# Fitting a minibinder to the arginine-rich face of CueR

An arginine projects from a helix of the target, with a lysine on the same helix and further arginines on a nearby loop. This positively charged site belongs to CueR, an HTH-type transcriptional regulator from Psychromonas. The binder has 63 residues and meets it with two helices. All structures and binding outcomes here come from prediction, and none has been measured.

Target sequence: MYSISQAAKETGLSIKSIRHYESIGLISTPPRGENDYRFYTPQILKQLHFIHKTKLAGFNLKECKALLLLGEDENRNSADVKKIALEKIKEIESRIQQQQAIVNQLTKITQQCPGDEQSQCSIIDAFS

Starting binder: QIEIDEEAFDAFMDEQERMAEEFEREIATTTTTTTPAERQRRIDAFDMMLDREWDEFLRRQAA

Modelled complex:
Amino acid sequence: MYSISQAAKETGLSIKSIRHYESIGLISTPPRGENDYRFYTPQILKQLHFIHKTKLAGFNLKECKALLLLGEDENRNSADVKKIALEKIKEIESRIQQQQAIVNQLTKITQQCPGDEQSQCSIIDAFS
Amino acid sequence: QIEIDEEAFDAFMDEQERMAEEFEREIATTTTTTTPAERQRRIDAFDMMLDREWDEFLRRQAA
């Protein structure tokens, strides 16, 4: 039987994250023990582990919810899961292209800066 | 599902984090003078207090 601190330690999530997930309905409502305190069942720990792993893979909370619901649906089809993953891949590829463009732009600006003791610097000018 | 004021949530959780850090320091300073069973009971009591305060926070948000 897991308390809030034990659930956080077991899953690698912060207490704040677990409280947030409960408040927005992302995880099943924890049942209460004899002392009316929440305990985190194996099912809830599995949900928390799943959310943690999908967050680390780069999925946002809406996507984690969709994947969690599909994973709990024995009648799911793999096409729905694949679609979510493919959309995430496309999003990540777009972000890589954007980051590469930033690198290219900054590299160009930096190559124009003499890097000496003079005050003139294209790097500063590019942000002014 | 309850509508939660994000500012109130952040402030509440900042205070809970402060209390948890203080509790962890207290436990660490008494590790050599307490038994593992005694430390576990204190940890359980602290977790129960955190959960009670979370219930109170949720009740205030629902009001």
């Amino acid at each position: 039987m897991y308390s809030i601190s034990q659930a956080a330690k077991e899953t690698g999530l912060s207490i704040k994250s677990i409280r947030h997930y409960e408040s927005i309905g992302l995880i099943s409502t924890p049942p209460r023990g004899e002392n009316d305190y929440r305990f985190y069942t194996p099912q809830i720990l599995k949900q928390l582990h799943f959310i943690h792993k999908t967050k680390l893979a780069g999925f946002n909370l809406k996507e984690c919810k969709a994947l969690l619901l599909l994973g709990e649906d024995e009648n799911r089809n793999s096409a729905d899961v694949k679609k979510i993953a493919l959309e995430k891949i496309k999003e990540i590829e777009s972000r890589i292209q954007q980051q590469q463009a930033i690198v290219n732009q900054l590299t160009k600006i930096t190559q124009q800066c003499p890097g000496d003791e003079q005050s003139q610097c294209s790097i500063i000018d590019a942000f002014s | 599902q309850i509508e939660i004021d994000e500012e109130a949530f952040d402030a509440f959780m900042d205070e809970q984090e402060r209390m948890a850090e203080e509790f962890e320091r207290e436990i660490a300073t008494t590790t050599t003078t307490t038994t593992p069973a005694e430390r576990q009971r204190r940890i359980d009591a602290f977790d129960m207090m955190l959960d009670r305060e979370w219930d109170e926070f949720l009740r205030r948000q629902a009001a």

Mutations are always in the binder. Each variant is built from and compared with the current lead, the best design up to that point.

## The acidic residues of the binder

Binder Asp10 forms a salt bridge with target Lys16. Binder Asp51 bridges to target Arg19 and Arg38, lies against Tyr37 and hydrogen-bonds to the Arg38 backbone. Is a variant with Asp10 to Pro and Asp51 to Tyr predicted to bind worse? Yes, far worse, and no reliable complex emerges. Proline probably disturbs helix 1 while tyrosine removes a well-paired charge, and either could be responsible.

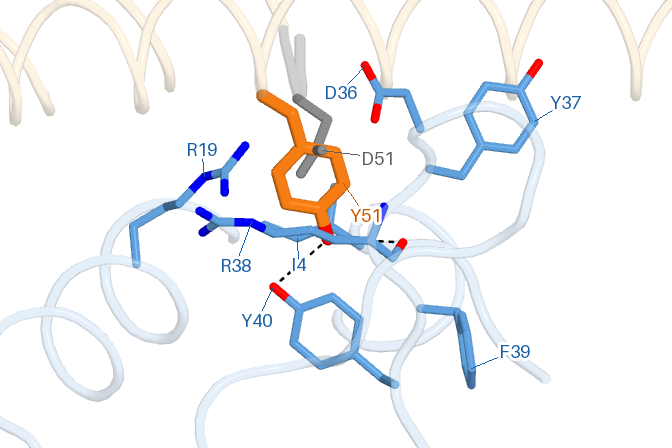
Asp51 to Tyr near target Arg19, Tyr37 and Arg38, with the old side chain gray, the new one orange and target residues blue. These views use one predicted model apiece and draw its polar contacts as dashes; the text counts only contacts that most of the models share.

Binder Asp47 hydrogen-bonds to target Ser3 and Ser5 and touches Ile4 between them. After Asp47 to Asn, together with Asp51 to Ile at the arginine-binding position, does predicted binding go down? Yes, steeply, and the binder cannot be placed with confidence. A likely cause is that isoleucine can make neither the salt bridges nor the hydrogen bond of Asp51.

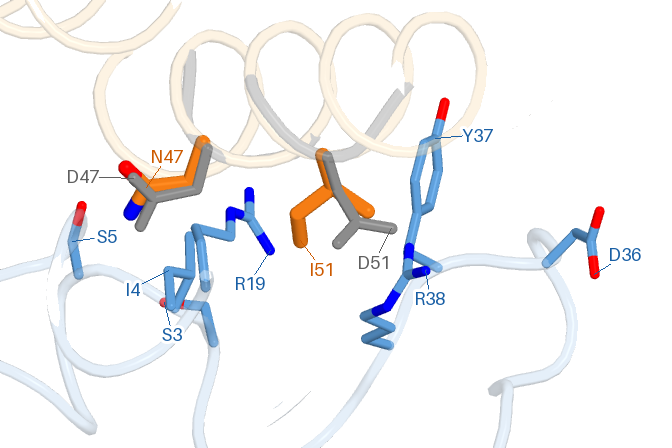
Asp51 to Ile and Asp47 to Asn, overlaid on the earlier pose near target Ser3, Ser5, Arg19 and Arg38.

## Around the target's Tyr37 and Ile15

Binder Glu15 has no lasting target contact, Asp47 holds the target's serines, and Met48 rests on target Tyr37. True or false: Glu15 to Arg, Asp47 to Asn and Met48 to Ala make a weaker predicted binder? False, it is predicted to be stronger and becomes the current lead. Asn47 and Ala48 both touch target Tyr37, and binder Asp44 gains hydrogen bonds to target Asn35 and Tyr37. Trimming the methionine may let that loop approach, though no mutation is tested alone. Asn47 is acceptable here, which points to Ile51 as the previous variant's problem.

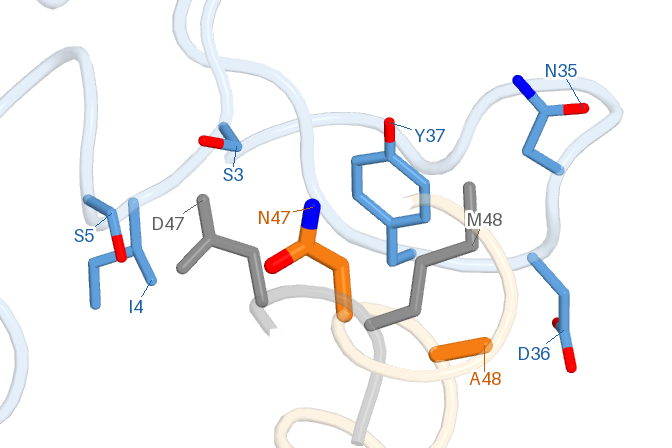
Asp47 to Asn and Met48 to Ala beside target Ser3, Ser5, Asn35 and Tyr37.

Binder Ile4 leans on target Ser23, and binder Gln16 just grazes target Arg19. Do Ile4 to Thr and Gln16 to Tyr raise, lower or preserve predicted binding? They roughly preserve it, so the lead stays. Thr4 loses its contact, while Tyr16 lies against target Ile15 and hydrogen-bonds to Arg19. The gain may offset the loss.

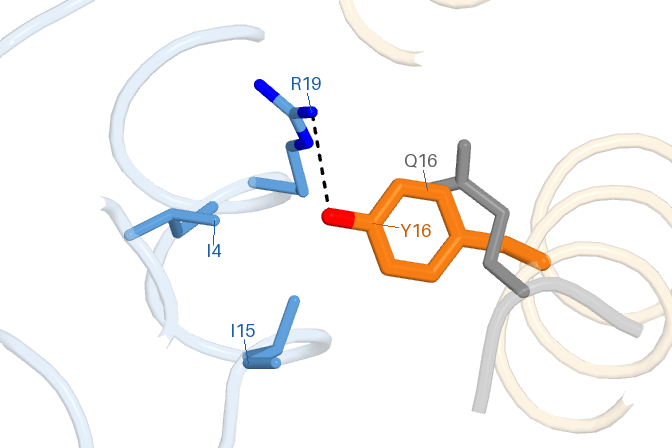
Gln16 to Tyr near target Ile4, Ile15 and Arg19.

Binder Asn47 touches target Tyr37, while binder Leu58 skims target Glu22, Ser23 and Arg38. Is the variant with Asn47 to Tyr and Leu58 to Lys expected to bind worse? Yes, much worse. Tyr47 sits against target Ser5, and binder Asp44 loses target Asn35. Lys58 pairs with target Glu22 but also comes close to Arg38. Repulsion and the lost loop contact may outweigh both that pairing and a new backbone hydrogen bond between binder Ile2 and target Ser23.

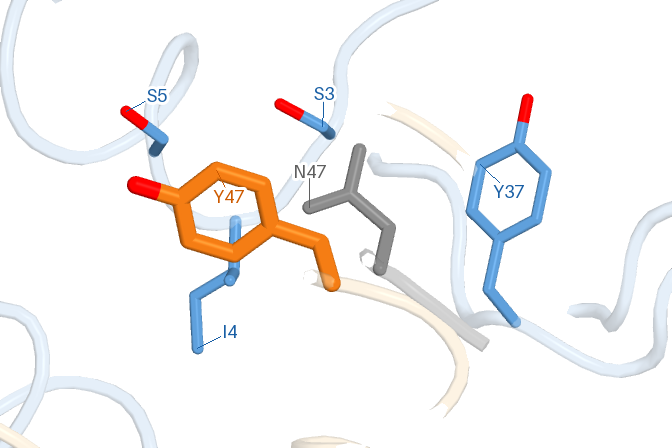
Asn47 to Tyr beside target Ser3, Ser5 and Tyr37.

Binder Met13 lies across target Ile15, Lys16 and Arg19, whereas binder Ile43 has no regular partner. After Met13 to Gly and Ile43 to Glu, does predicted binding fall? No, it rises, and both mutations enter the current lead. Gly13 hardly reaches target Lys16, and Glu43 makes no stable contact. However, binder Asp14 now forms a salt bridge with that lysine, Asp10 settles against it, and binder Glu17 meets target Ser14. Removing the bulky methionine plausibly lets neighbouring acids engage, despite glycine's usual cost to a helix.

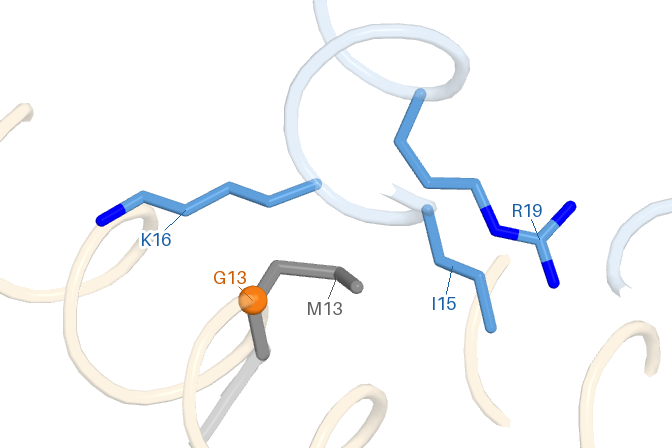
Met13 to Gly opposite target Ile15, Lys16 and Arg19.

## Backbone hydrogen bonds and salt bridges

Binder Glu17 hydrogen-bonds to the backbone of target Ile15 and Lys16. Binder Asn47 touches target Ser3 and Tyr37, and binder Asp55 pairs with target Arg32 and Arg38. True or false: Glu17 to Gln, Asn47 to Lys and Asp55 to Glu weaken predicted binding? True, by a wide margin. Lys47 and Glu55 keep their partners, but Gln17 loses the bond to target Lys16 and the contact with Ser14, and binder Asp10 fits less closely against that lysine. Removing an acid and adding a base probably suits this positive surface poorly.

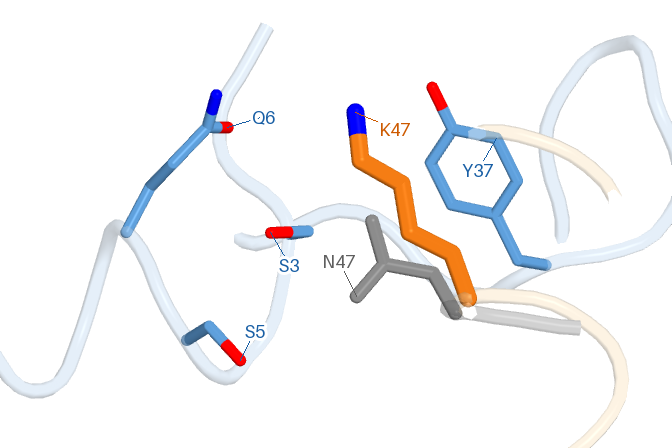
Asn47 to Lys near target Ser3, Ser5, Gln6 and Tyr37.

Binder Leu50 hydrogen-bonds through its backbone to target Arg19, and binder Arg52 has no persistent contact. Do Leu50 to Ser and Arg52 to Gln raise, lower or preserve modelled binding? They lower it greatly, leaving no trustworthy pose. Serine has the same backbone, so the contacts do not explain this. Leucine may help hold helix 2 in shape.

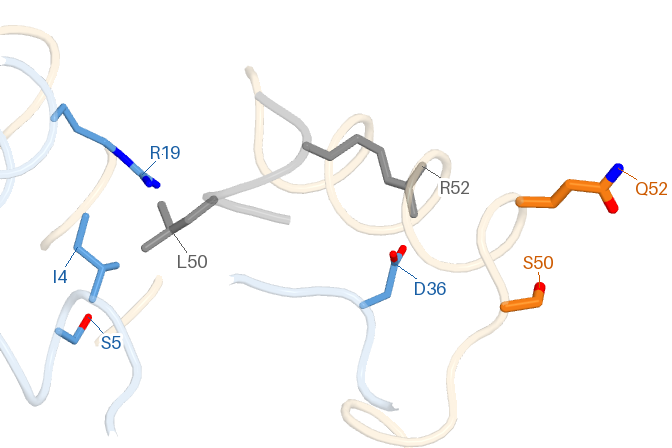
Leu50 to Ser and Arg52 to Gln, overlaid on the earlier pose near target Ile4, Ser5, Arg19 and Asp36.

Binder Gln16 now hydrogen-bonds to target Arg19, which is also a salt-bridge partner of binder Asp51. Is the variant with Gln16 to Phe and Asp51 to Glu predicted to bind worse? Yes, far worse, with no dependable placement. An earlier lead tolerates an aromatic ring at position 16, so suspicion falls on Glu51, which keeps the charge but may be too long. Phenylalanine's inability to hydrogen-bond could also matter.

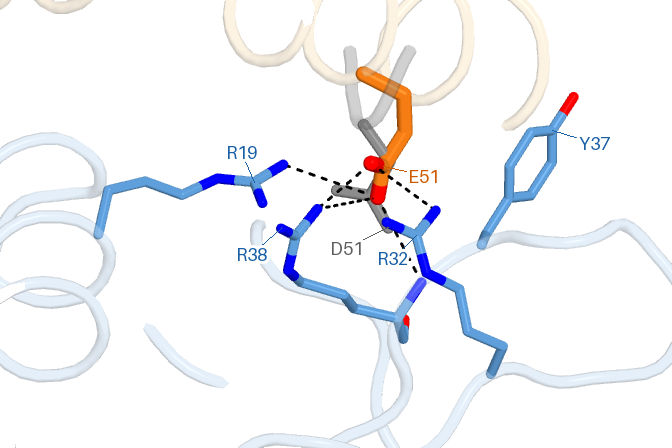
Asp51 to Glu among target Arg19, Arg32, Tyr37 and Arg38.

Binder Asp10 pairs with the side chain of target Lys16, while binder Glu17 binds the backbone of target Ile15 and Lys16. After Asp10 to Glu and Glu17 to Asp, does computed binding drop? No, it goes up, and this variant becomes the current lead. Both acids keep their partners. Elsewhere, binder Gln16 reaches target Ile15, binder Leu50 meets target Ile4, and binder Asn47 bonds to the backbone of target Ser5, while Asp44 and Asn47 ease away from target Tyr37. The exchanged side-chain lengths seem to reseat the binder.

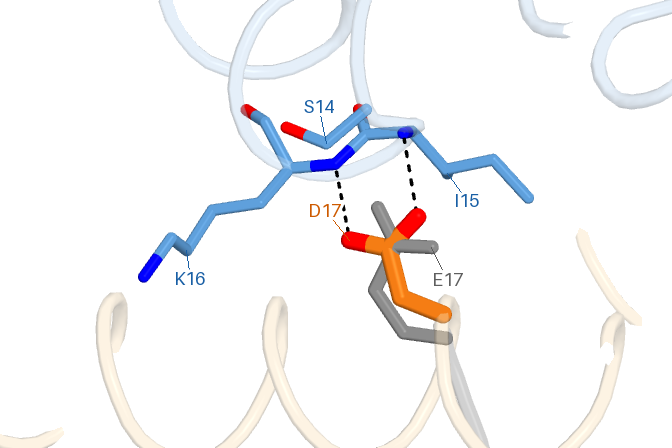
Glu17 to Asp beside target Ser14, Ile15 and Lys16.

## The rim and the length of helix 1

Binder Asp44 only brushes target Tyr37, as binder Leu58 does target Arg38. True or false: Asp44 to Phe and Leu58 to Val weaken predicted binding? False, it barely shifts, and neither is kept. Phe44 and Asn47 now lie against target Tyr37, but binder Ala48 and Asp51 lose that contact, and Val58 has no steady partner. Contacts around the ring appear to be traded with little net gain.

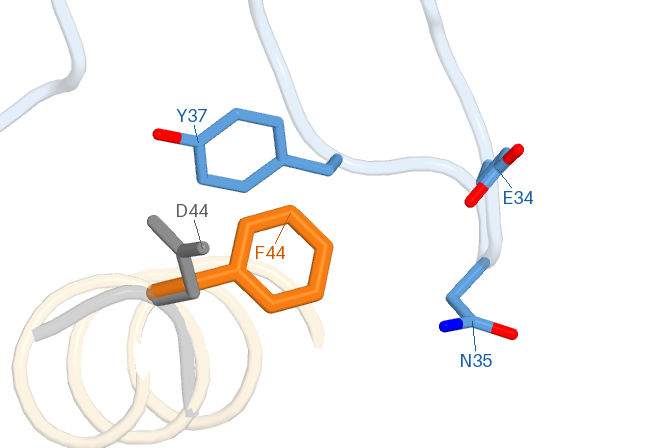
Asp44 to Phe near target Glu34, Asn35 and Tyr37.

Binder Ile27 in helix 1 and Thr35 in the connecting loop make no sustained contact with the target. Do Ile27 to Met and Thr35 to Ser raise, lower or preserve expected binding? They preserve it, and the lead is unchanged. The new residues also stay clear of the target, which probably explains the level result.

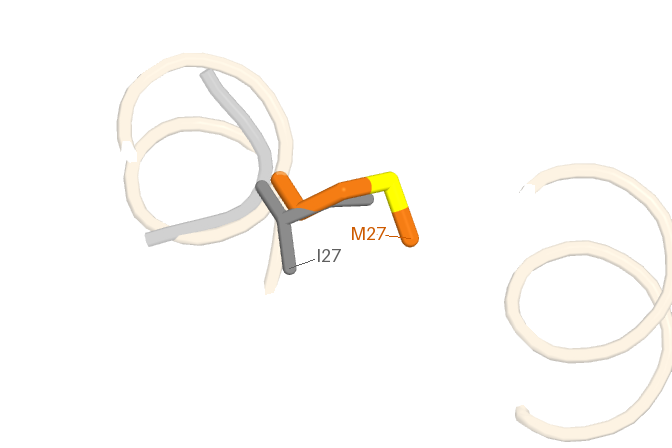
Ile27 to Met, with no target residue close enough to be drawn.

Binder Glu10 pairs with target Lys16, and binder Asp17 holds the backbone of target Ile15 and Lys16. Is the variant with Glu10 to Asp and Asp17 to Leu predicted to bind worse? Yes, worse. Asp10 keeps the salt bridge, but Leu17 merely rests on the lysine, and binder Gln16 loses target Ile15. The likely cost is that leucine cannot accept hydrogen bonds from the exposed backbone amides at the start of the target's helix.

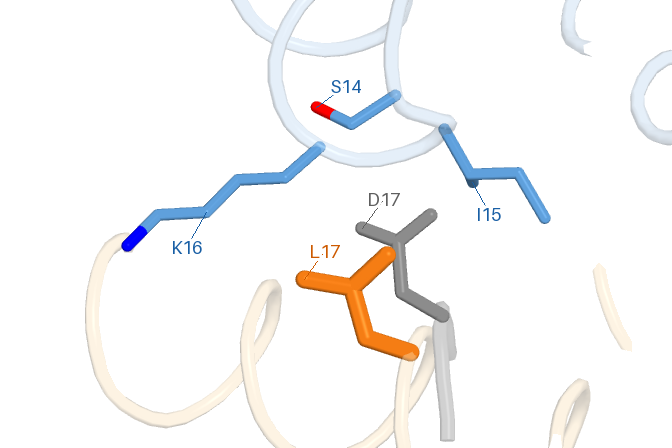
Asp17 to Leu beside target Ser14, Ile15 and Lys16.

Binder Glu24 forms a salt bridge with target Lys9, and binder Ile27 lies outside the interface. After Glu24 to Asp and Ile27 to Met, does predicted binding decline? No, it stays about level, and the lead stands. Asp24 keeps the bridge and Met27 finds no partner, suggesting that either acid can reach this flexible lysine.

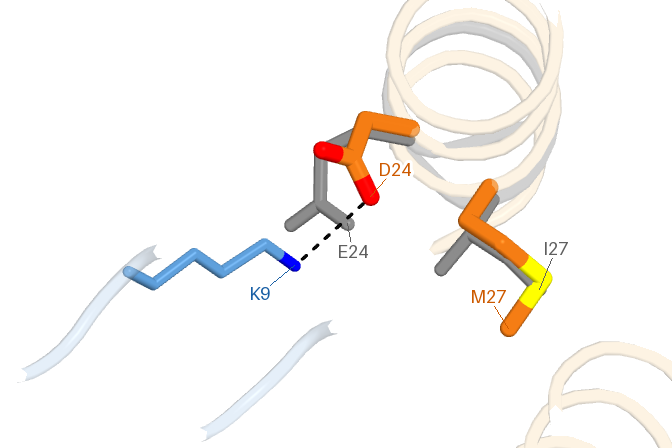
Glu24 to Asp and Ile27 to Met, shown with target Lys9.

## Helix 2 and the target's arginines

Binder Glu10 pairs with target Lys16, and binder Asp55 with target Arg32 and Arg38, although it also sits near the target's acidic Asp36. True or false: Glu10 to Lys and Asp55 to Ile make a weaker predicted binder? True. Lys10 puts a positive charge beside target Lys16, and Ile55 loses hold of the arginines. Poorer charge matching on both helices probably outweighs renewed contact with target Tyr37.

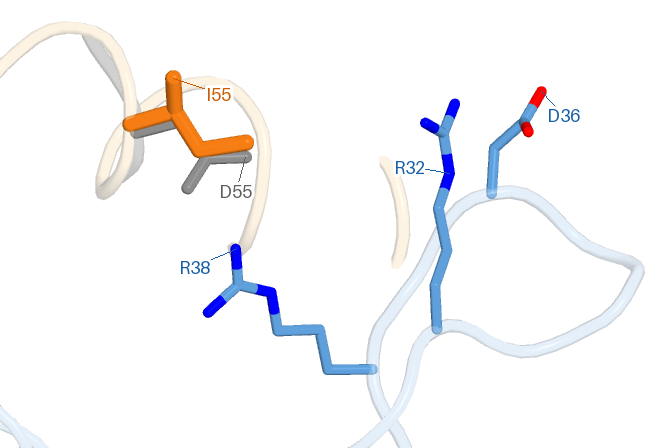
Asp55 to Ile near target Arg32, Asp36 and Arg38.

Binder Gln16 contacts target Ile15 and Arg19, binder Glu43 grazes target Gln6, and binder Asp55 bridges the target's loop arginines. Do Gln16 to Tyr, Glu43 to Tyr and Asp55 to Glu raise, lower or preserve predicted binding? They lower it sharply, and no convincing complex forms. Tyr16 is tolerated in an earlier lead, whereas both variants with Glu55 fare badly. Extra length at position 55 may therefore hurt, but so might losing the charge at 43.

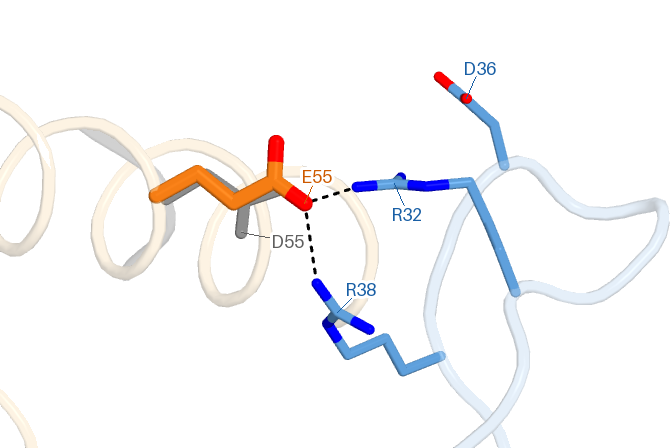
Asp55 to Glu near target Arg32, Asp36 and Arg38.

Binder Glu10 holds target Lys16, binder Leu50 contacts target Ile4 and Arg19, and binder Leu58 skims target Arg38. Is the variant with Glu10 to Pro, Leu50 to Tyr and Leu58 to Asp expected to bind worse? Yes, far worse, and its position on the target is uncertain. Proline may again distort helix 1, and tyrosine may crowd the space that leucine fills, but their effects cannot be separated.

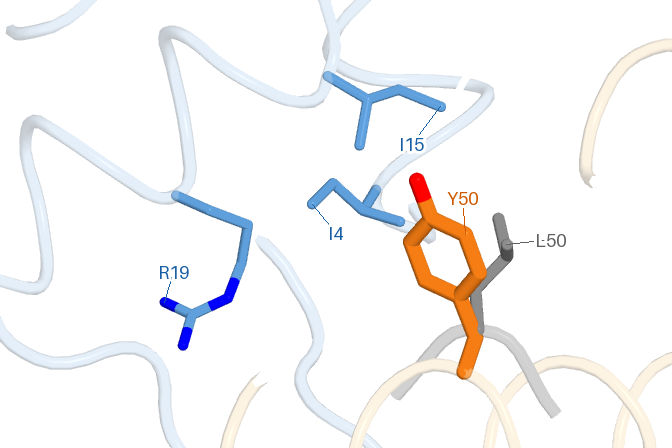
Leu50 to Tyr near target Ile4, Ile15 and Arg19.

Binder Ala48 touches target Tyr37, binder Asp51 binds target Arg19 and the Arg38 backbone, and binder Trp54 covers target Arg19 and Ser23. After Ala48 to Phe, Asp51 to Gly and Trp54 to Tyr, does modelled binding go down? Yes, a long way. Phe48 reaches target Asn35 and Tyr37, and Tyr54 touches both arginines and bonds to the Arg19 backbone. Gly51, however, scarcely meets either arginine, and helix 1 loses contacts with target Ile15 and Lys16. The new rings apparently cannot make up for what is removed.

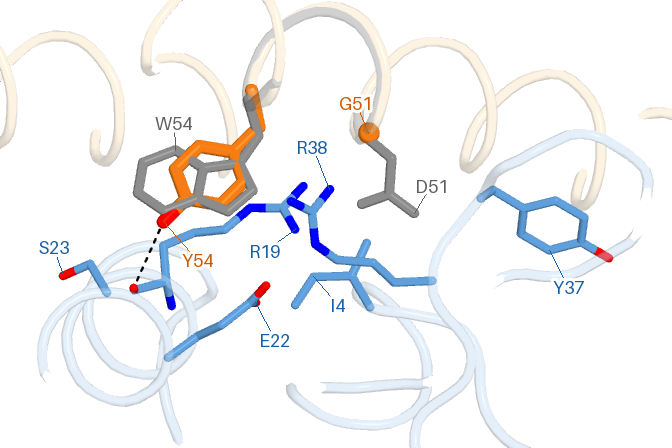
Trp54 to Tyr and Asp51 to Gly near target Arg19, Ser23, Tyr37 and Arg38.

Binder Asp14 pairs with target Lys16, and binder Trp54 lies over target Arg19 and Ser23. True or false: Asp14 to Tyr and Trp54 to His weaken predicted binding? True, severely. Tyr14 hardly meets the lysine, while His54 hydrogen-bonds to target Arg19 but no longer reaches Ser23. Helix 2 gains contacts at target Tyr37 and Arg38 and loses others at target Ile4 and Ser5. The missing salt bridge and the smaller ring may both contribute.

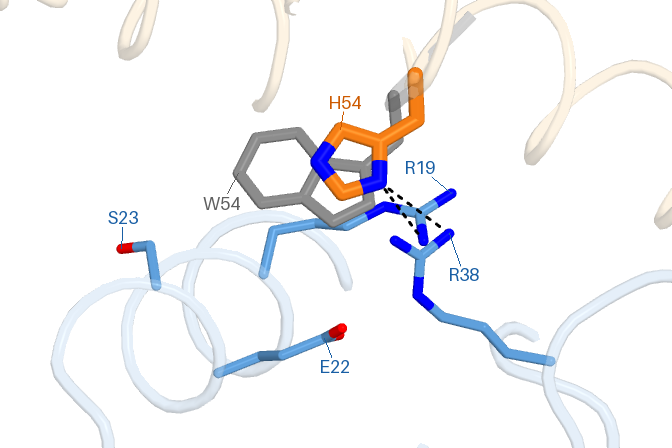
Trp54 to His near target Arg19, Glu22, Ser23 and Arg38.

## The whole interface

The best design carries Asp10 to Glu, Met13 to Gly, Glu15 to Arg, Glu17 to Asp, Ile43 to Glu, Asp47 to Asn and Met48 to Ala. It is predicted to bind far better than the starting binder, with a confidently modelled interface.

Final binder: QIEIDEEAFEAFGDRQDRMAEEFEREIATTTTTTTPAERQRREDAFNAMLDREWDEFLRRQAA

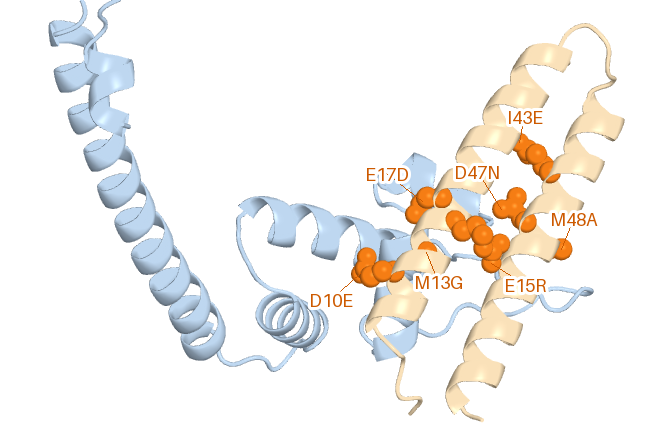
The final complex, with the target pale blue, the binder pale orange and side chains that differ from the start as orange spheres.

On helix 1, the predictions favor a run of acids: Glu10 and Asp14 for target Lys16, Asp17 for the backbone of target Ile15 and Lys16, and either acid at position 24 for target Lys9. Binder Phe9 and Gln16 add contacts around target Arg19.

On helix 2, they favor short acids, with Asp51 facing target Arg19 and the Arg38 backbone, and Asp55 facing target Arg32 and Arg38. Binder Leu50 and Trp54 supply hydrophobic surface, and the small, polar Asn47 suits target Ser3 and Ser5. Small residues at binder positions 13 and 48 accompany predicted gains.

The predictions disfavor replacing Asp51, even with glutamate, as well as proline or lysine at position 10, an uncharged residue at 17, large side chains at 47, serine or tyrosine at 50, and smaller rings at 54. Because the mutations come in groups, each of these preferences remains an inference.